# A nanobody on an Arm DNA-binding domain protein, swap by swap

The target is an Arm DNA-binding domain-containing protein from Chitinophagaceae, perhaps one domain of a longer chain. The binder is a nanobody, a single antibody domain that makes contact mainly through three loops, CDR1, CDR2 and CDR3.

Target sequence: MCKCSKIRRDGTSLIFIQYCYTSDKRTLLNTEVAIPPAYWKRSRIAANLPEIFGDPEALNKRLKAMLRIVEDIISHAVQKKIIDLLTFVKGTFKPDVGEKML
Starting binder sequence: DVQLQESGGGSVQAGGSLTLSCTASGLTSSNYPLGWYRQAPGKERELIATIYGQGYIHYKDSVQGRFIITRDNTGDNTKSTVTLQMNRLKPEDTAVYYCNTYIFGRGTETWGQGTRVTVSS

The two are predicted to dock like this:
């Protein structure tokens, strides 16, 4: 599940992946993808995102890939009986899937 | 494709030290764990140590305090080097040592060819 953060000075918000272990225990994973909040709809980036913010199809594909990686990290941690799942997942996730350096 | 190449195996007297190295290439990110397994003759392959991209480390109980795993994360994300410093070696540590990685997202493992370690009494 992805959520937008508060608006930054440039008019964009960071997108986070929320992992909830229980109702009380959750963590937010920074995707390092930032868009104006008006273009975040139904847990995806709208197709009419202005080009200066990136290609919405490519960005949505990156977000989906990050979600699959997070799910696999969680499954791996459960299988290995890692005690502090939230700390492990947060420390293991890196938002560099398919990233080009700017 | 990810490729793993081990080095540093050899023979040493009990009480001695060896350093194993593994170069992983073809990685697309630094998220992947790198680890060492070993297999002694007639035994199943067993996990010795794993280091994750963020520095989380797991050791098998019998080697904790004697073995040190480290990872070089500098430079290009397409290459990584993991090192296993093995101290106070015992004859029971004699095995073929394998480098391993797990690719998050794909759920696949990749193995090296192995490097032989012999510890004589």
């Amino acid at each position: 599940m992805c959520k937008c953060s508060k608006i930054r000075r440039d008019g964009t918000s960071l997108i986070f992946i929320q992992y909830c272990y229980t109702s009380d225990k959750r963590t937010l994973l920074n995707t390092e993808v930032a868009i104006p909040p008006a273009y975040w709809k139904r847990s995806r980036i709208a197709a009419n995102l202005p080009e200066i913010f990136g290609d919405p199809e490519a960005l949505n594909k990156r977000l989906k890939a990050m979600l699959r990686i997070v799910e696999d990290i969680i499954s791996h941690a459960v299988q290995k009986k890692i005690i502090d799942l939230l700390t492990f997942v947060k420390g293991t996730f890196k938002p560099d899937v398919g990233e080009k350096m700017l | 494709d990810v490729q793993l190449q081990e080095s540093g195996g050899g023979s040493v007297q009990a009480g001695g030290s060896l350093t194993l190295s593994c170069t992983a290439s073809g990685l697309t990110s630094s998220n992947y764990p790198l680890g060492w397994y070993r297999q002694a003759p007639g035994k199943e392959r067993e996990l010795i140590a794993t280091i994750y991209g963020q520095g989380y480390i797991h050791y098998k109980d019998s080697v904790q305090g004697r073995f040190i795993i480290t990872r070089d994360n500098t430079g290009d994300n397409t290459k990584s080097t993991v090192t296993l410093q093995m101290n106070r070696l015992k004859p029971e540590d004699t095995a073929v040592y394998y480098c391993n990685t797990y690719i998050f997202g794909r759920g696949t493992e990749t193995w090296g060819q192995g490097t032989r370690v012999t510890v004589s009494s």

Residues are counted straight along each chain as shown, not by an antibody numbering scheme.

At the site, the starting binder lays its three loops across a mixed surface. In CDR3, Phe104 packs on the target's Asp72, Ile73, His76 and Thr92, Tyr102 hydrogen-bonds to Asp72, and the backbones of Gly105 and Gly107 do the same. In CDR2, Tyr52 meets His76 and Phe88, Gln54 meets Gly91 and Thr92, and Tyr56 rests on Ile82 and Phe88. In CDR1, Asn31 hydrogen-bonds to the backbone of Lys94.

Structures and outcomes here are computed: every effect comes from a structure prediction model's view of the interface, and no experiment has confirmed any of them.

Each candidate below is compared with the reference, meaning the best design so far. Try to guess each answer before reading it.

## Glutamate for Ser30, leucine for Ile103 and Phe104

Q: Hypothetically, would glutamate in place of Ser30, with leucine in place of both Ile103 and Phe104, make this binder worse at binding the target or better?

A: Worse, by prediction, so the reference stays as it was. Ser30 and Ile103 only graze the target, near Lys94 and Asp96 and near Asp72 respectively, but Phe104 is a central contact. The model finds no reliable placement for the new side chains. Leucine is greasy but has no aromatic ring, which may matter at 104; the three swaps came together, so none can be blamed alone.

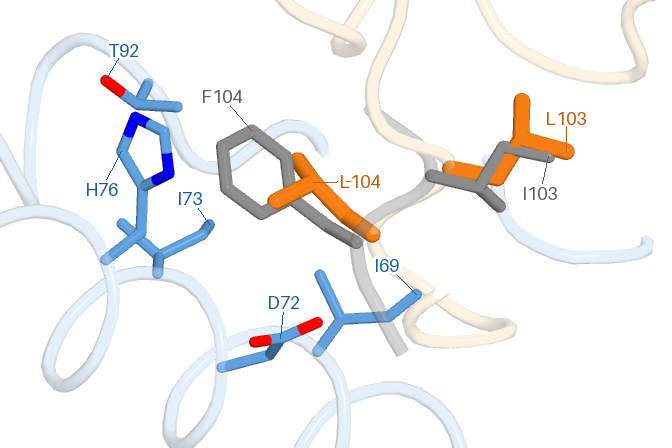
Leucine in place of Ile103 and Phe104, laid onto the earlier pose, with the old side chains gray, the new ones orange, and the target's Ile69, Asp72, Ile73, His76 and Thr92 blue. Only one of the repeated predictions is pictured each time, with dashes for its possible hydrogen bonds; the text follows the consensus of the predictions, so the two can differ.

## Glutamate for Ser29

Q: Does glutamate in place of Ser29 raise, lower or preserve predicted binding to the target?

A: It preserves it, and the reference is unchanged. Ser29, in CDR1, sits at the margin near the target's Asp96. Glu29 instead packs on Val97 and Lys100. Its charge is opposite to that of Lys100, which looks favorable, but the model sees no overall gain, perhaps because this contact lies at the edge of the interface.

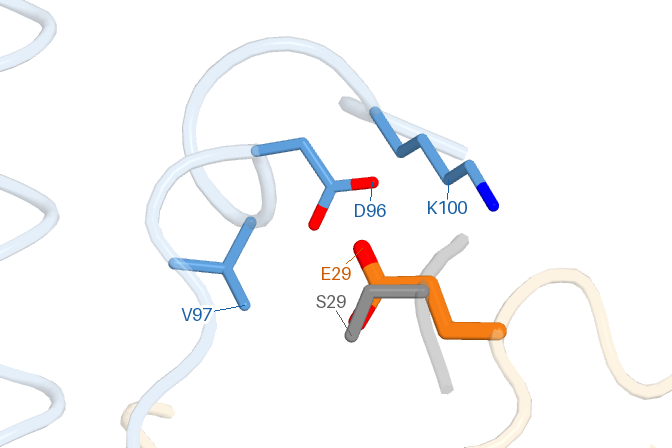
Glutamate in place of Ser29, with the target's Asp96, Val97 and Lys100.

## Tyrosine for Ser29, threonine for Ser30, tyrosine for Phe104

Q: Is predicted binding to the target worse or better with tyrosine in place of Ser29, threonine in place of Ser30 and tyrosine in place of Phe104?

A: Better, and all three swaps carry forward into the reference. Tyr29 packs on the target's Ile69, Phe93 and Lys94, and its side chain hydrogen-bonds to the backbone of Thr92 and Lys94. Thr30 hydrogen-bonds to Asp96. Tyr104 keeps the packing of Phe104 and adds a hydrogen bond to His76, while Tyr52 gives up its own contacts there. Larger, hydrogen-bonding side chains in CDR1 plausibly help, but the trial cannot divide the credit.

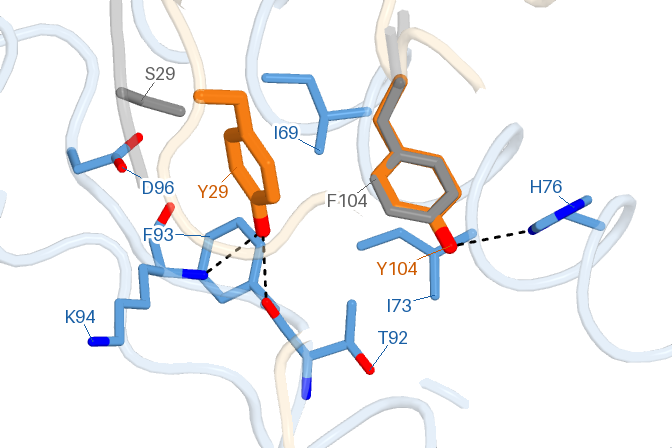
Tyrosine in place of Ser29 and Phe104, with the target's Ile69, Ile73, His76, Thr92, Phe93, Lys94 and Asp96.

## Arginine for Tyr56

Q: What does arginine in place of Tyr56 do to the modelled strength of the complex?

A: It strengthens it, and Arg56 joins the reference. In the current pose Tyr56, in CDR2, packs on the target's Ile82 alone. Arg56 reaches both Ile82 and Phe88, at the cost of one contact elsewhere, between Tyr29 and Phe93. A likely reason is arginine's long, flexible chain, whose carbon-rich stretch can lie against greasy neighbors.

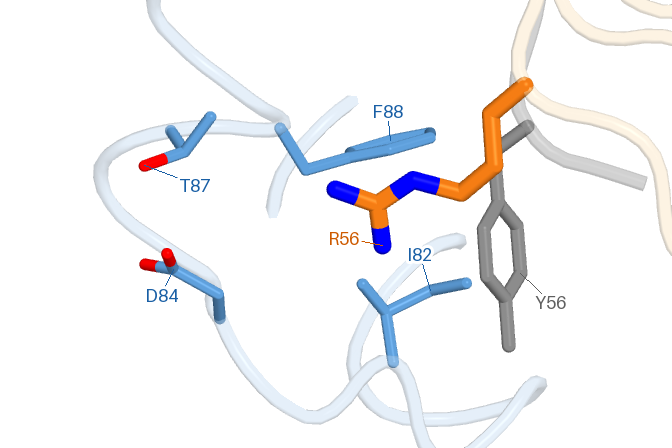
Arginine in place of Tyr56, with the target's Ile82, Asp84, Thr87 and Phe88.

## Asparagine for Tyr104

Q: Is predicted binding to the target enhanced by putting asparagine in place of Tyr104?

A: No, it is greatly diminished, and the reference keeps Tyr104. That residue packs on the target's Asp72, Ile73, His76 and Thr92 and hydrogen-bonds to His76. With Asn104 the model cannot settle the binder with any confidence. Asparagine is small and polar and has no ring, so it probably cannot fill the space the tyrosine occupies.

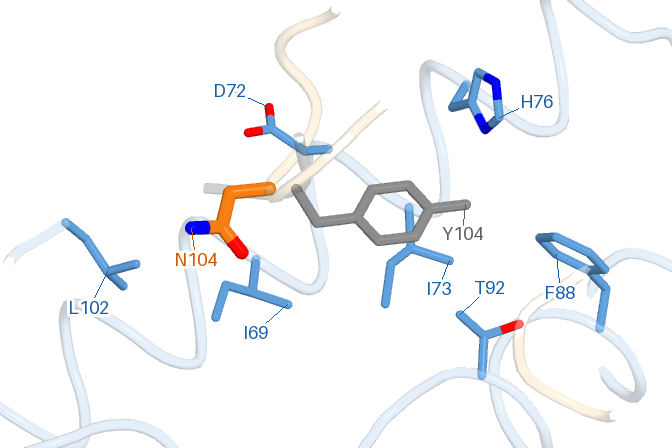
Asparagine in place of Tyr104, laid onto the earlier pose, with the target's Ile69, Asp72, Ile73, His76, Phe88, Thr92 and Leu102.

## Tyrosine for Gly107

Q: I'm curious whether tyrosine in place of Gly107 leaves the target bound more firmly than the reference does. What would you expect?

A: Far less firmly, according to the model, so Gly107 stays. This CDR3 glycine has no side chain and hydrogen-bonds through its backbone to the target's Asp72. With Tyr107 no dependable pose emerges. The likeliest reason is size: in this arrangement of the loops, a bulky ring may have no room so close to the target.

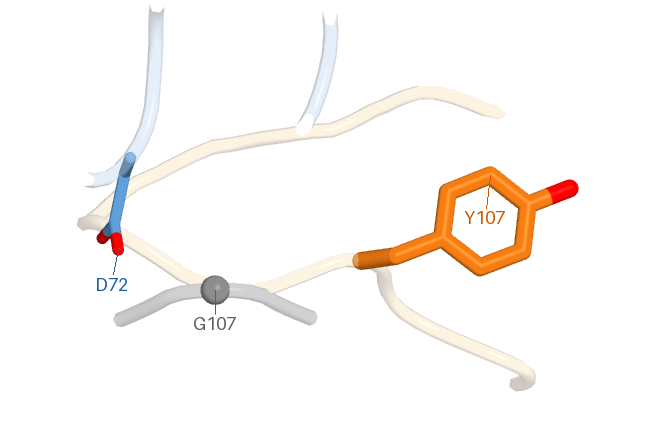
Tyrosine in place of Gly107, laid onto the earlier pose, with the target's Asp72.

## Phenylalanine for Tyr104

Q: Hypothetically, would phenylalanine in place of Tyr104 make this binder worse at binding the target or better?

A: Much worse, by prediction, and Tyr104 remains in the reference. Phe104 still packs on the target's Asp72, Ile73, His76 and Thr92 but loses the hydrogen bond to His76, having no hydroxyl group. Tyr52 takes up a hydrogen bond to His76 instead. On paper that looks like a fair exchange, so the contacts do not account for so large a drop.

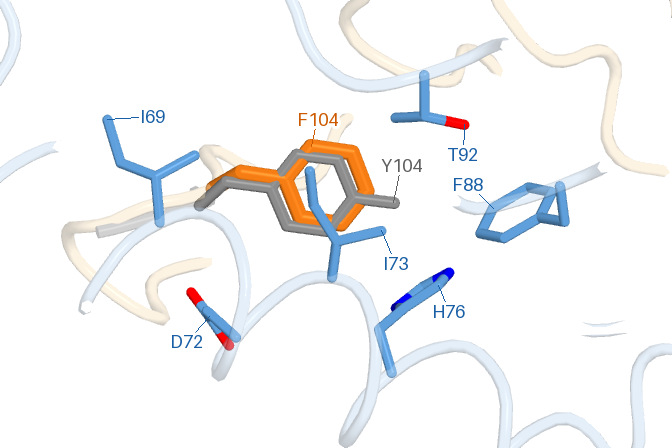
Phenylalanine in place of Tyr104, with the target's Ile69, Asp72, Ile73, His76, Phe88 and Thr92.

## Glutamate for Tyr29, phenylalanine for Tyr104, tyrosine for Gly107

Q: Do glutamate in place of Tyr29, phenylalanine in place of Tyr104 and tyrosine in place of Gly107, taken together, raise, lower or preserve predicted binding?

A: They lower it sharply, and none is kept. Tyr29 packs on the target's Ile69, Lys94 and Asp96 and hydrogen-bonds to the backbone of Thr92 and Lys94; glutamate has no ring with which to replace that packing. The swaps at 104 and 107 each did badly alone on this same reference. The model offers no trustworthy pose for the trio, so their separate shares stay unknown.

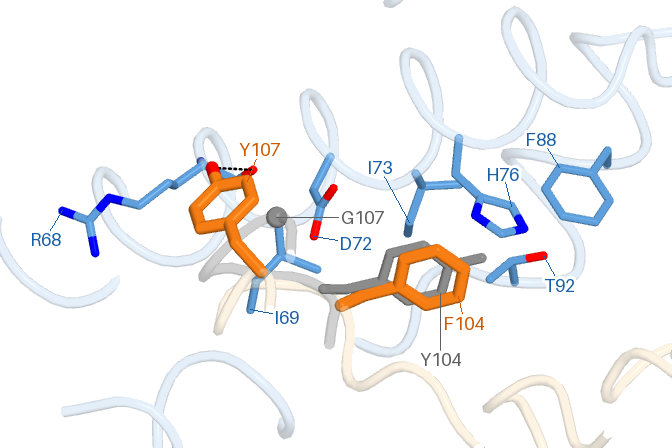
Phenylalanine in place of Tyr104 and tyrosine in place of Gly107, with the target's Arg68, Ile69, Asp72, Ile73, His76, Phe88 and Thr92.

## Isoleucine for Tyr29 and Gln54, lysine for Tyr102

Q: Is predicted binding to the target worse or better with isoleucine in place of Tyr29 and Gln54, and lysine in place of Tyr102?

A: Far worse, so the reference holds. Tyr29 and Gln54 both hydrogen-bond to the target around Thr92, and Tyr102 packs on His76. Isoleucine's side chain cannot form hydrogen bonds, which may be part of the trouble. No convincing pose comes out, and the three effects cannot be separated.

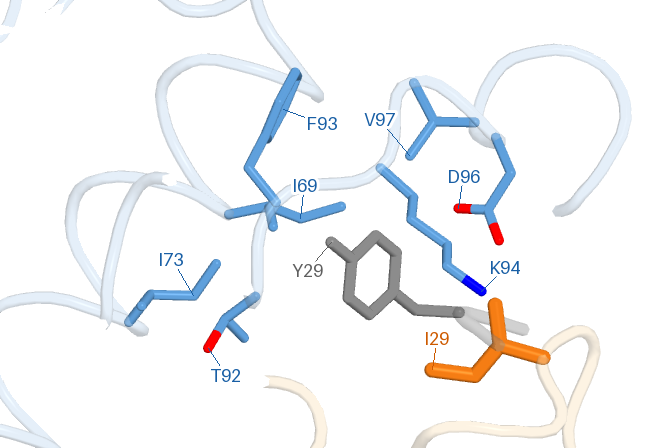
Isoleucine in place of Tyr29, laid onto the earlier pose, with the target's Ile69, Ile73, Thr92, Phe93, Lys94, Asp96 and Val97.

## Glutamate for Thr28, arginine for Tyr29, serine for Gln54

Q: What do glutamate in place of Thr28, arginine in place of Tyr29 and serine in place of Gln54 do to the modelled strength of the complex?

A: They weaken it severely, and the reference is untouched. Thr28 packs on the target's Lys100, Tyr29 on Ile69, Lys94 and Asp96, and Gln54 on Phe88 and Gly91. Arg29 would bring positive charge near Lys94, a possible source of repulsion. The binder's position is left uncertain, and the blame is shared among three swaps.

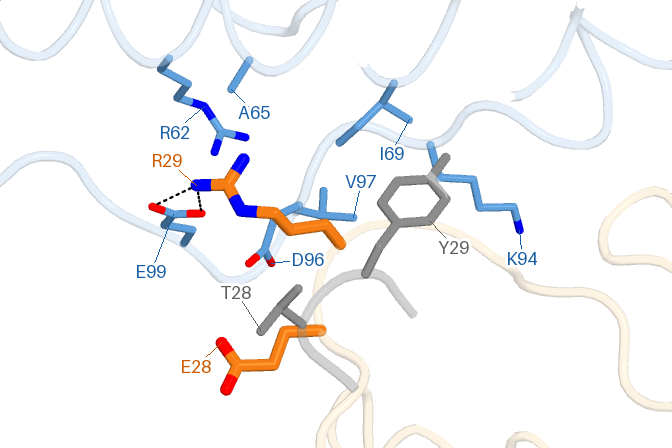
Glutamate in place of Thr28 and arginine in place of Tyr29, with the target's Arg62, Ala65, Ile69, Lys94, Asp96, Val97 and Glu99.

## Methionine for Gln54, lysine for Tyr102, leucine for Tyr104

Q: Is predicted binding enhanced by methionine in place of Gln54, lysine in place of Tyr102 and leucine in place of Tyr104?

A: No, it is greatly diminished, and all three are dropped. Tyr102 and Tyr104 both pack on the target's His76, and this candidate removes both aromatic rings at once. That is a plausible reason for the loss, though Met54 changes too, and the model gives no firm pose to inspect.

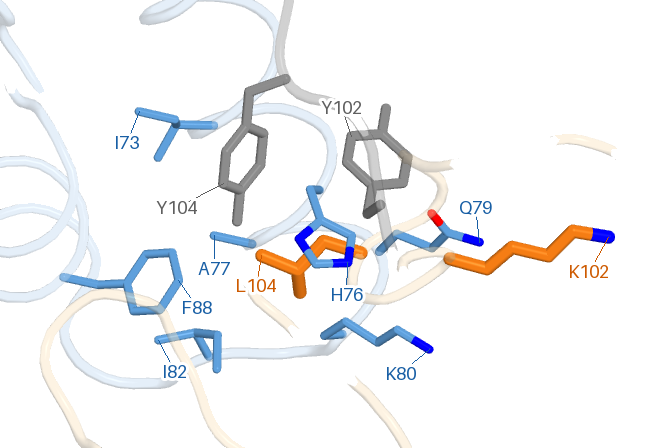
Lysine in place of Tyr102 and leucine in place of Tyr104, laid onto the earlier pose, with the target's Ile73, His76, Ala77, Gln79, Lys80, Ile82 and Phe88.

## Lysine for Pro33

Q: Would you expect lysine in place of Pro33 to leave the target bound more firmly than the reference does?

A: Far less firmly, the model says, so Pro33 stays. Lys33 still packs on the target's His76, as the proline does, but the whole binder shifts. Thr30 and Asn31 gain hydrogen bonds to the backbone of Asp96 and Lys94, while Tyr29 loses its packing on Lys94 and its bond to the backbone of Thr92. With gains and losses this mixed, the contacts do not explain the size of the fall.

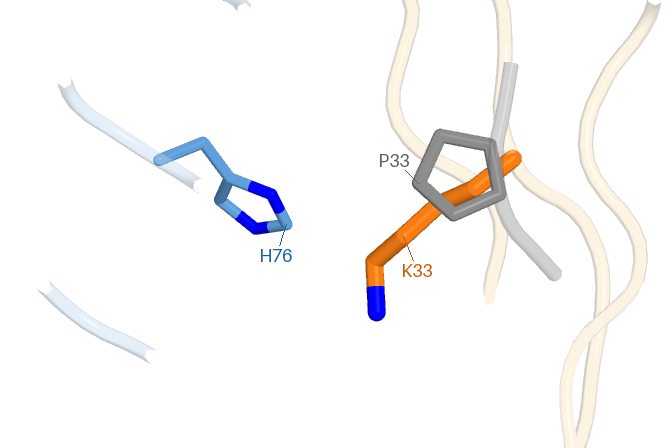
Lysine in place of Pro33, with the target's His76.

## Leucine for Tyr102

Q: Hypothetically, would leucine in place of Tyr102 make this binder worse at binding the target or better?

A: Much worse, by prediction, and the reference keeps Tyr102. This CDR3 tyrosine packs on the target's His76. Leucine is also greasy but is smaller and lacks the ring, which may be what the spot beside His76 needs. This time the swap stands alone, so the predicted loss belongs to it, even though no clear pose shows how it arises.

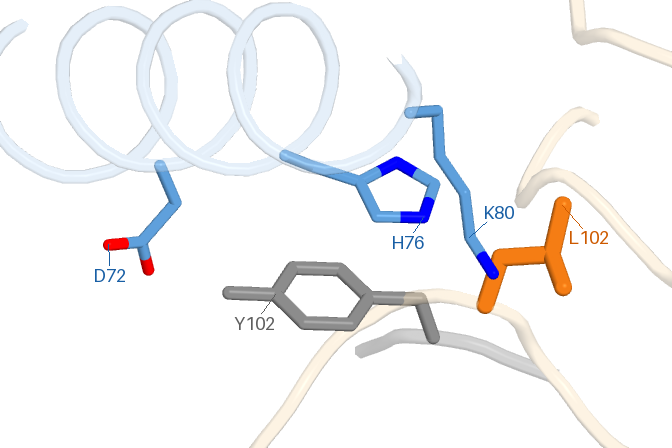
Leucine in place of Tyr102, laid onto the earlier pose, with the target's Asp72, His76 and Lys80.

## Serine for Gly105

Q: Does serine in place of Gly105 raise, lower or preserve predicted binding to the target?

A: It lowers it drastically, so Gly105 stays. The glycine's backbone hydrogen-bonds to the target's Asp72. Serine is among the smallest side chains, yet the model loses confidence in the pose. Perhaps even that little bulk crowds a tight approach.

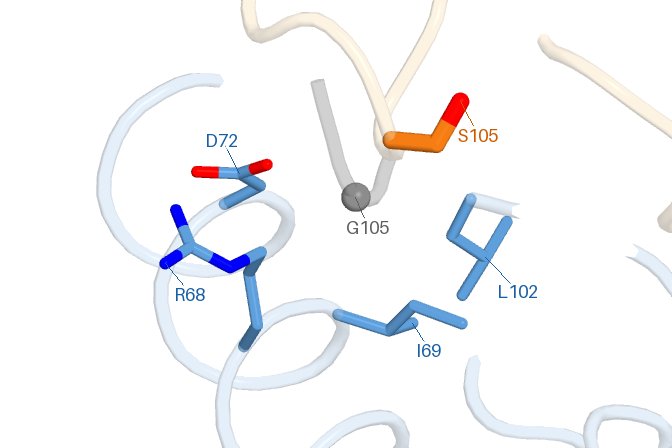
Serine in place of Gly105, laid onto the earlier pose, with the target's Arg68, Ile69, Asp72 and Leu102.

## Isoleucine for Thr28, glycine for Ile103, serine for Tyr104

Q: Is predicted binding to the target worse or better with isoleucine in place of Thr28, glycine in place of Ile103 and serine in place of Tyr104?

A: Far worse, and the reference stands. The model puts the binder in a different pose, where none of the three new residues keeps a lasting contact with the target. Serine at 104 is far too small to replace the tyrosine's packing, a likely contributor, though the other two swaps may also play a part.

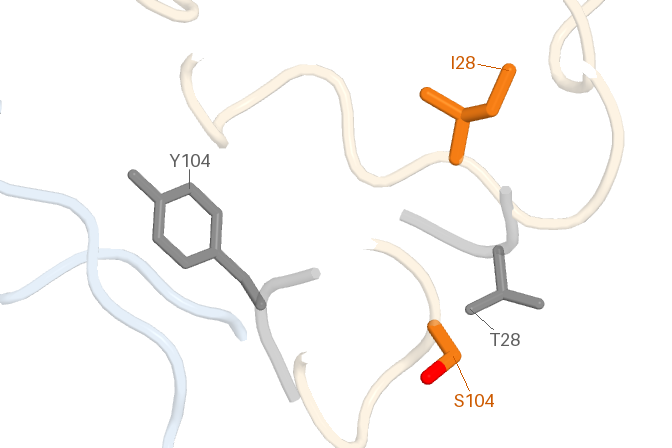
Isoleucine in place of Thr28 and serine in place of Tyr104, with the old binder laid onto the new pose and no target residue close enough to be drawn.

## Glycine for Asn31, lysine for Gly105, alanine for Gly107

Q: What do glycine in place of Asn31, lysine in place of Gly105 and alanine in place of Gly107 do to the modelled strength of the complex?

A: They weaken it badly, and none is carried forward. The side chain of Asn31 hydrogen-bonds to the backbone of the target's Gly91 and Thr92; glycine has no side chain to do so. The two CDR3 glycines, which hydrogen-bond to Asp72 through their backbones, both gain bulk. The resulting pose is unreliable, and the damage cannot be apportioned.

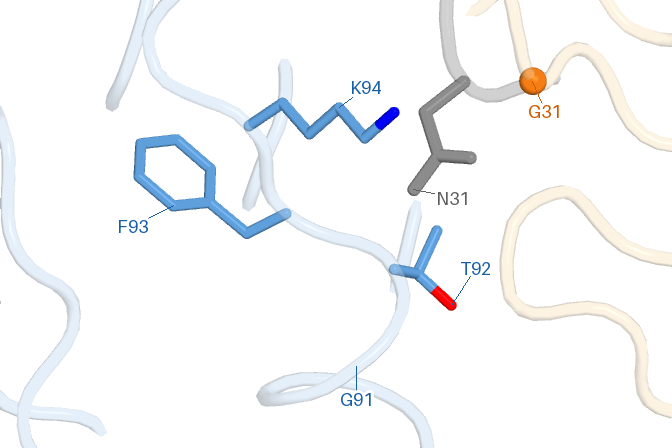
Glycine in place of Asn31, laid onto the earlier pose, with the target's Gly91, Thr92, Phe93 and Lys94.

## Glutamate for Tyr29, glycine for Pro33, tyrosine for Gly107

Q: Is predicted binding enhanced by glutamate in place of Tyr29, glycine in place of Pro33 and tyrosine in place of Gly107?

A: Yes, enhanced, and all three enter the reference. The binder shifts on the target. Glu29 now packs on Met101, Tyr107 packs on Arg68 and Asp72, and Gly33 touches nothing steadily. Thr30 hydrogen-bonds to the backbone of Asp96, and Asn31 packs on Ile69 and bonds to the backbone of Lys94. Glycine is small and flexible, so Gly33 may let the loops settle into this new arrangement, but three swaps share the credit.

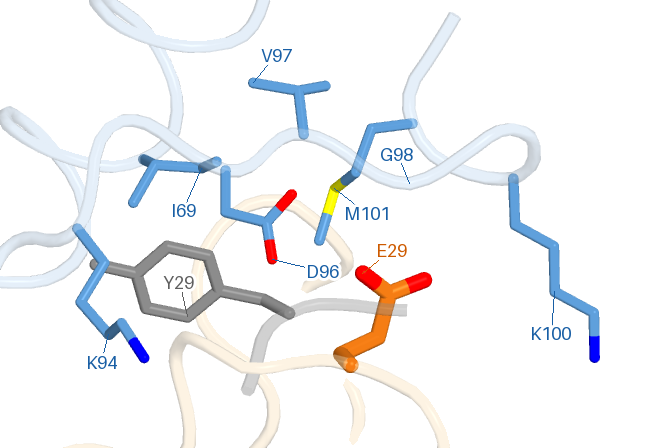
Glutamate in place of Tyr29, with the target's Ile69, Lys94, Asp96, Val97, Gly98, Lys100 and Met101.

## Phenylalanine for Tyr104, revisited

Q: With the reference now carrying Glu29, Gly33 and Tyr107, does phenylalanine in place of Tyr104 leave the target bound more firmly than before?

A: Yes, more firmly, by prediction, and Phe104 is carried forward. It keeps the packing on the target's Asp72, Ile73 and His76 and gives up the hydrogen bond to His76, which Tyr52 now supplies. Leu47 also gains a contact with Lys80. The same exchange at His76 accompanied a large loss earlier, so the surroundings must matter, though the contacts do not show how.

One comparison is telling. The earlier candidate with Glu29, Phe104 and Tyr107 differs from this design only in having proline at 33. It fell far below its reference, while this design rises above that same reference. In this setting, the predicted difference belongs to Gly33.

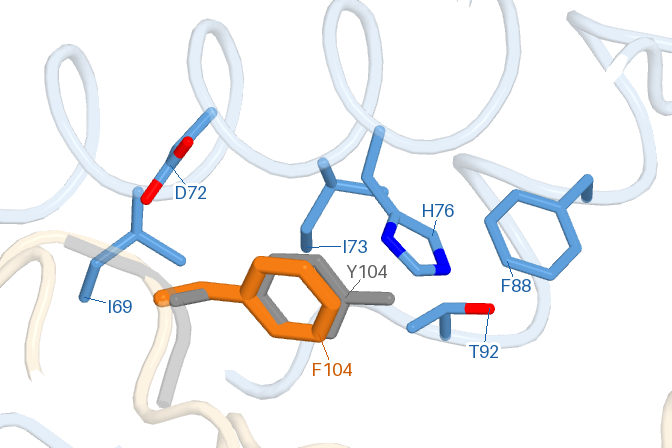
Phenylalanine in place of Tyr104, with the target's Ile69, Asp72, Ile73, His76, Phe88 and Thr92.

## The overall best design

The last reference is the best of all, predicted to bind far better than the starting design. It carries Glu29, Thr30, Gly33, Arg56, Phe104 and Tyr107.

Final binder sequence: DVQLQESGGGSVQAGGSLTLSCTASGLTETNYGLGWYRQAPGKERELIATIYGQGRIHYKDSVQGRFIITRDNTGDNTKSTVTLQMNRLKPEDTAVYYCNTYIFGRYTETWGQGTRVTVSS

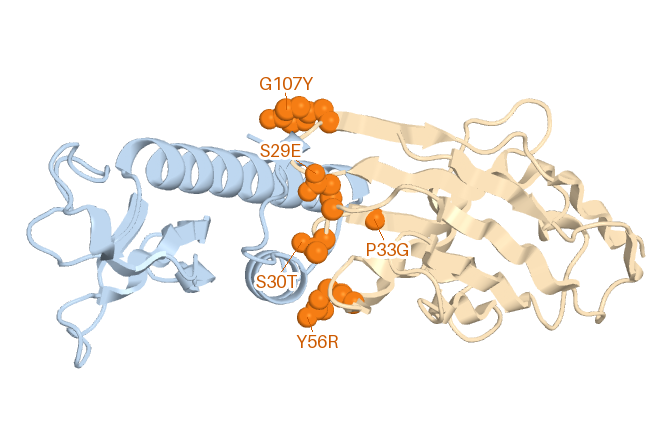
The whole final complex, with the target pale blue, the binder pale orange, and the side chains that differ from the start shown as orange spheres.

## What this target wants from a binder

The predictions favor an aromatic residue at 104, set against the target's Asp72, Ile73 and His76. Leucine, asparagine and serine all appear in losing candidates there, and asparagine fails alone. Whether phenylalanine or tyrosine is preferred depends on the rest of the binder. Tyr102, beside Asp72 and His76, is best left alone, since leucine fails there by itself.

Gly105 should stay bare: serine alone is costly. Position 107 is conditional. Tyrosine fails beside Pro33 but is accepted alongside Gly33, which makes position 33 the hinge of the story. Glycine is favored there, and lysine is not.

In CDR2, the predictions favor a long arginine at 56, near Thr87 and Phe88, and Tyr52 against His76. Gln54 bonds to the target's backbone near Phe93; its replacements failed only in groups, so its importance is likely but unproven. The same doubt covers Asn31, which bonds to the backbone of Lys94 and Asp96.

In CDR1, Thr30 suits Asp96, though its benefit was never isolated. Position 29 accepts tyrosine in one pose and glutamate in another, so it should be chosen together with its neighbors.

What to avoid, then, is trading away the CDR3 aromatics, adding bulk at Gly105, and judging a swap at 104 or 107 without asking what sits at 33.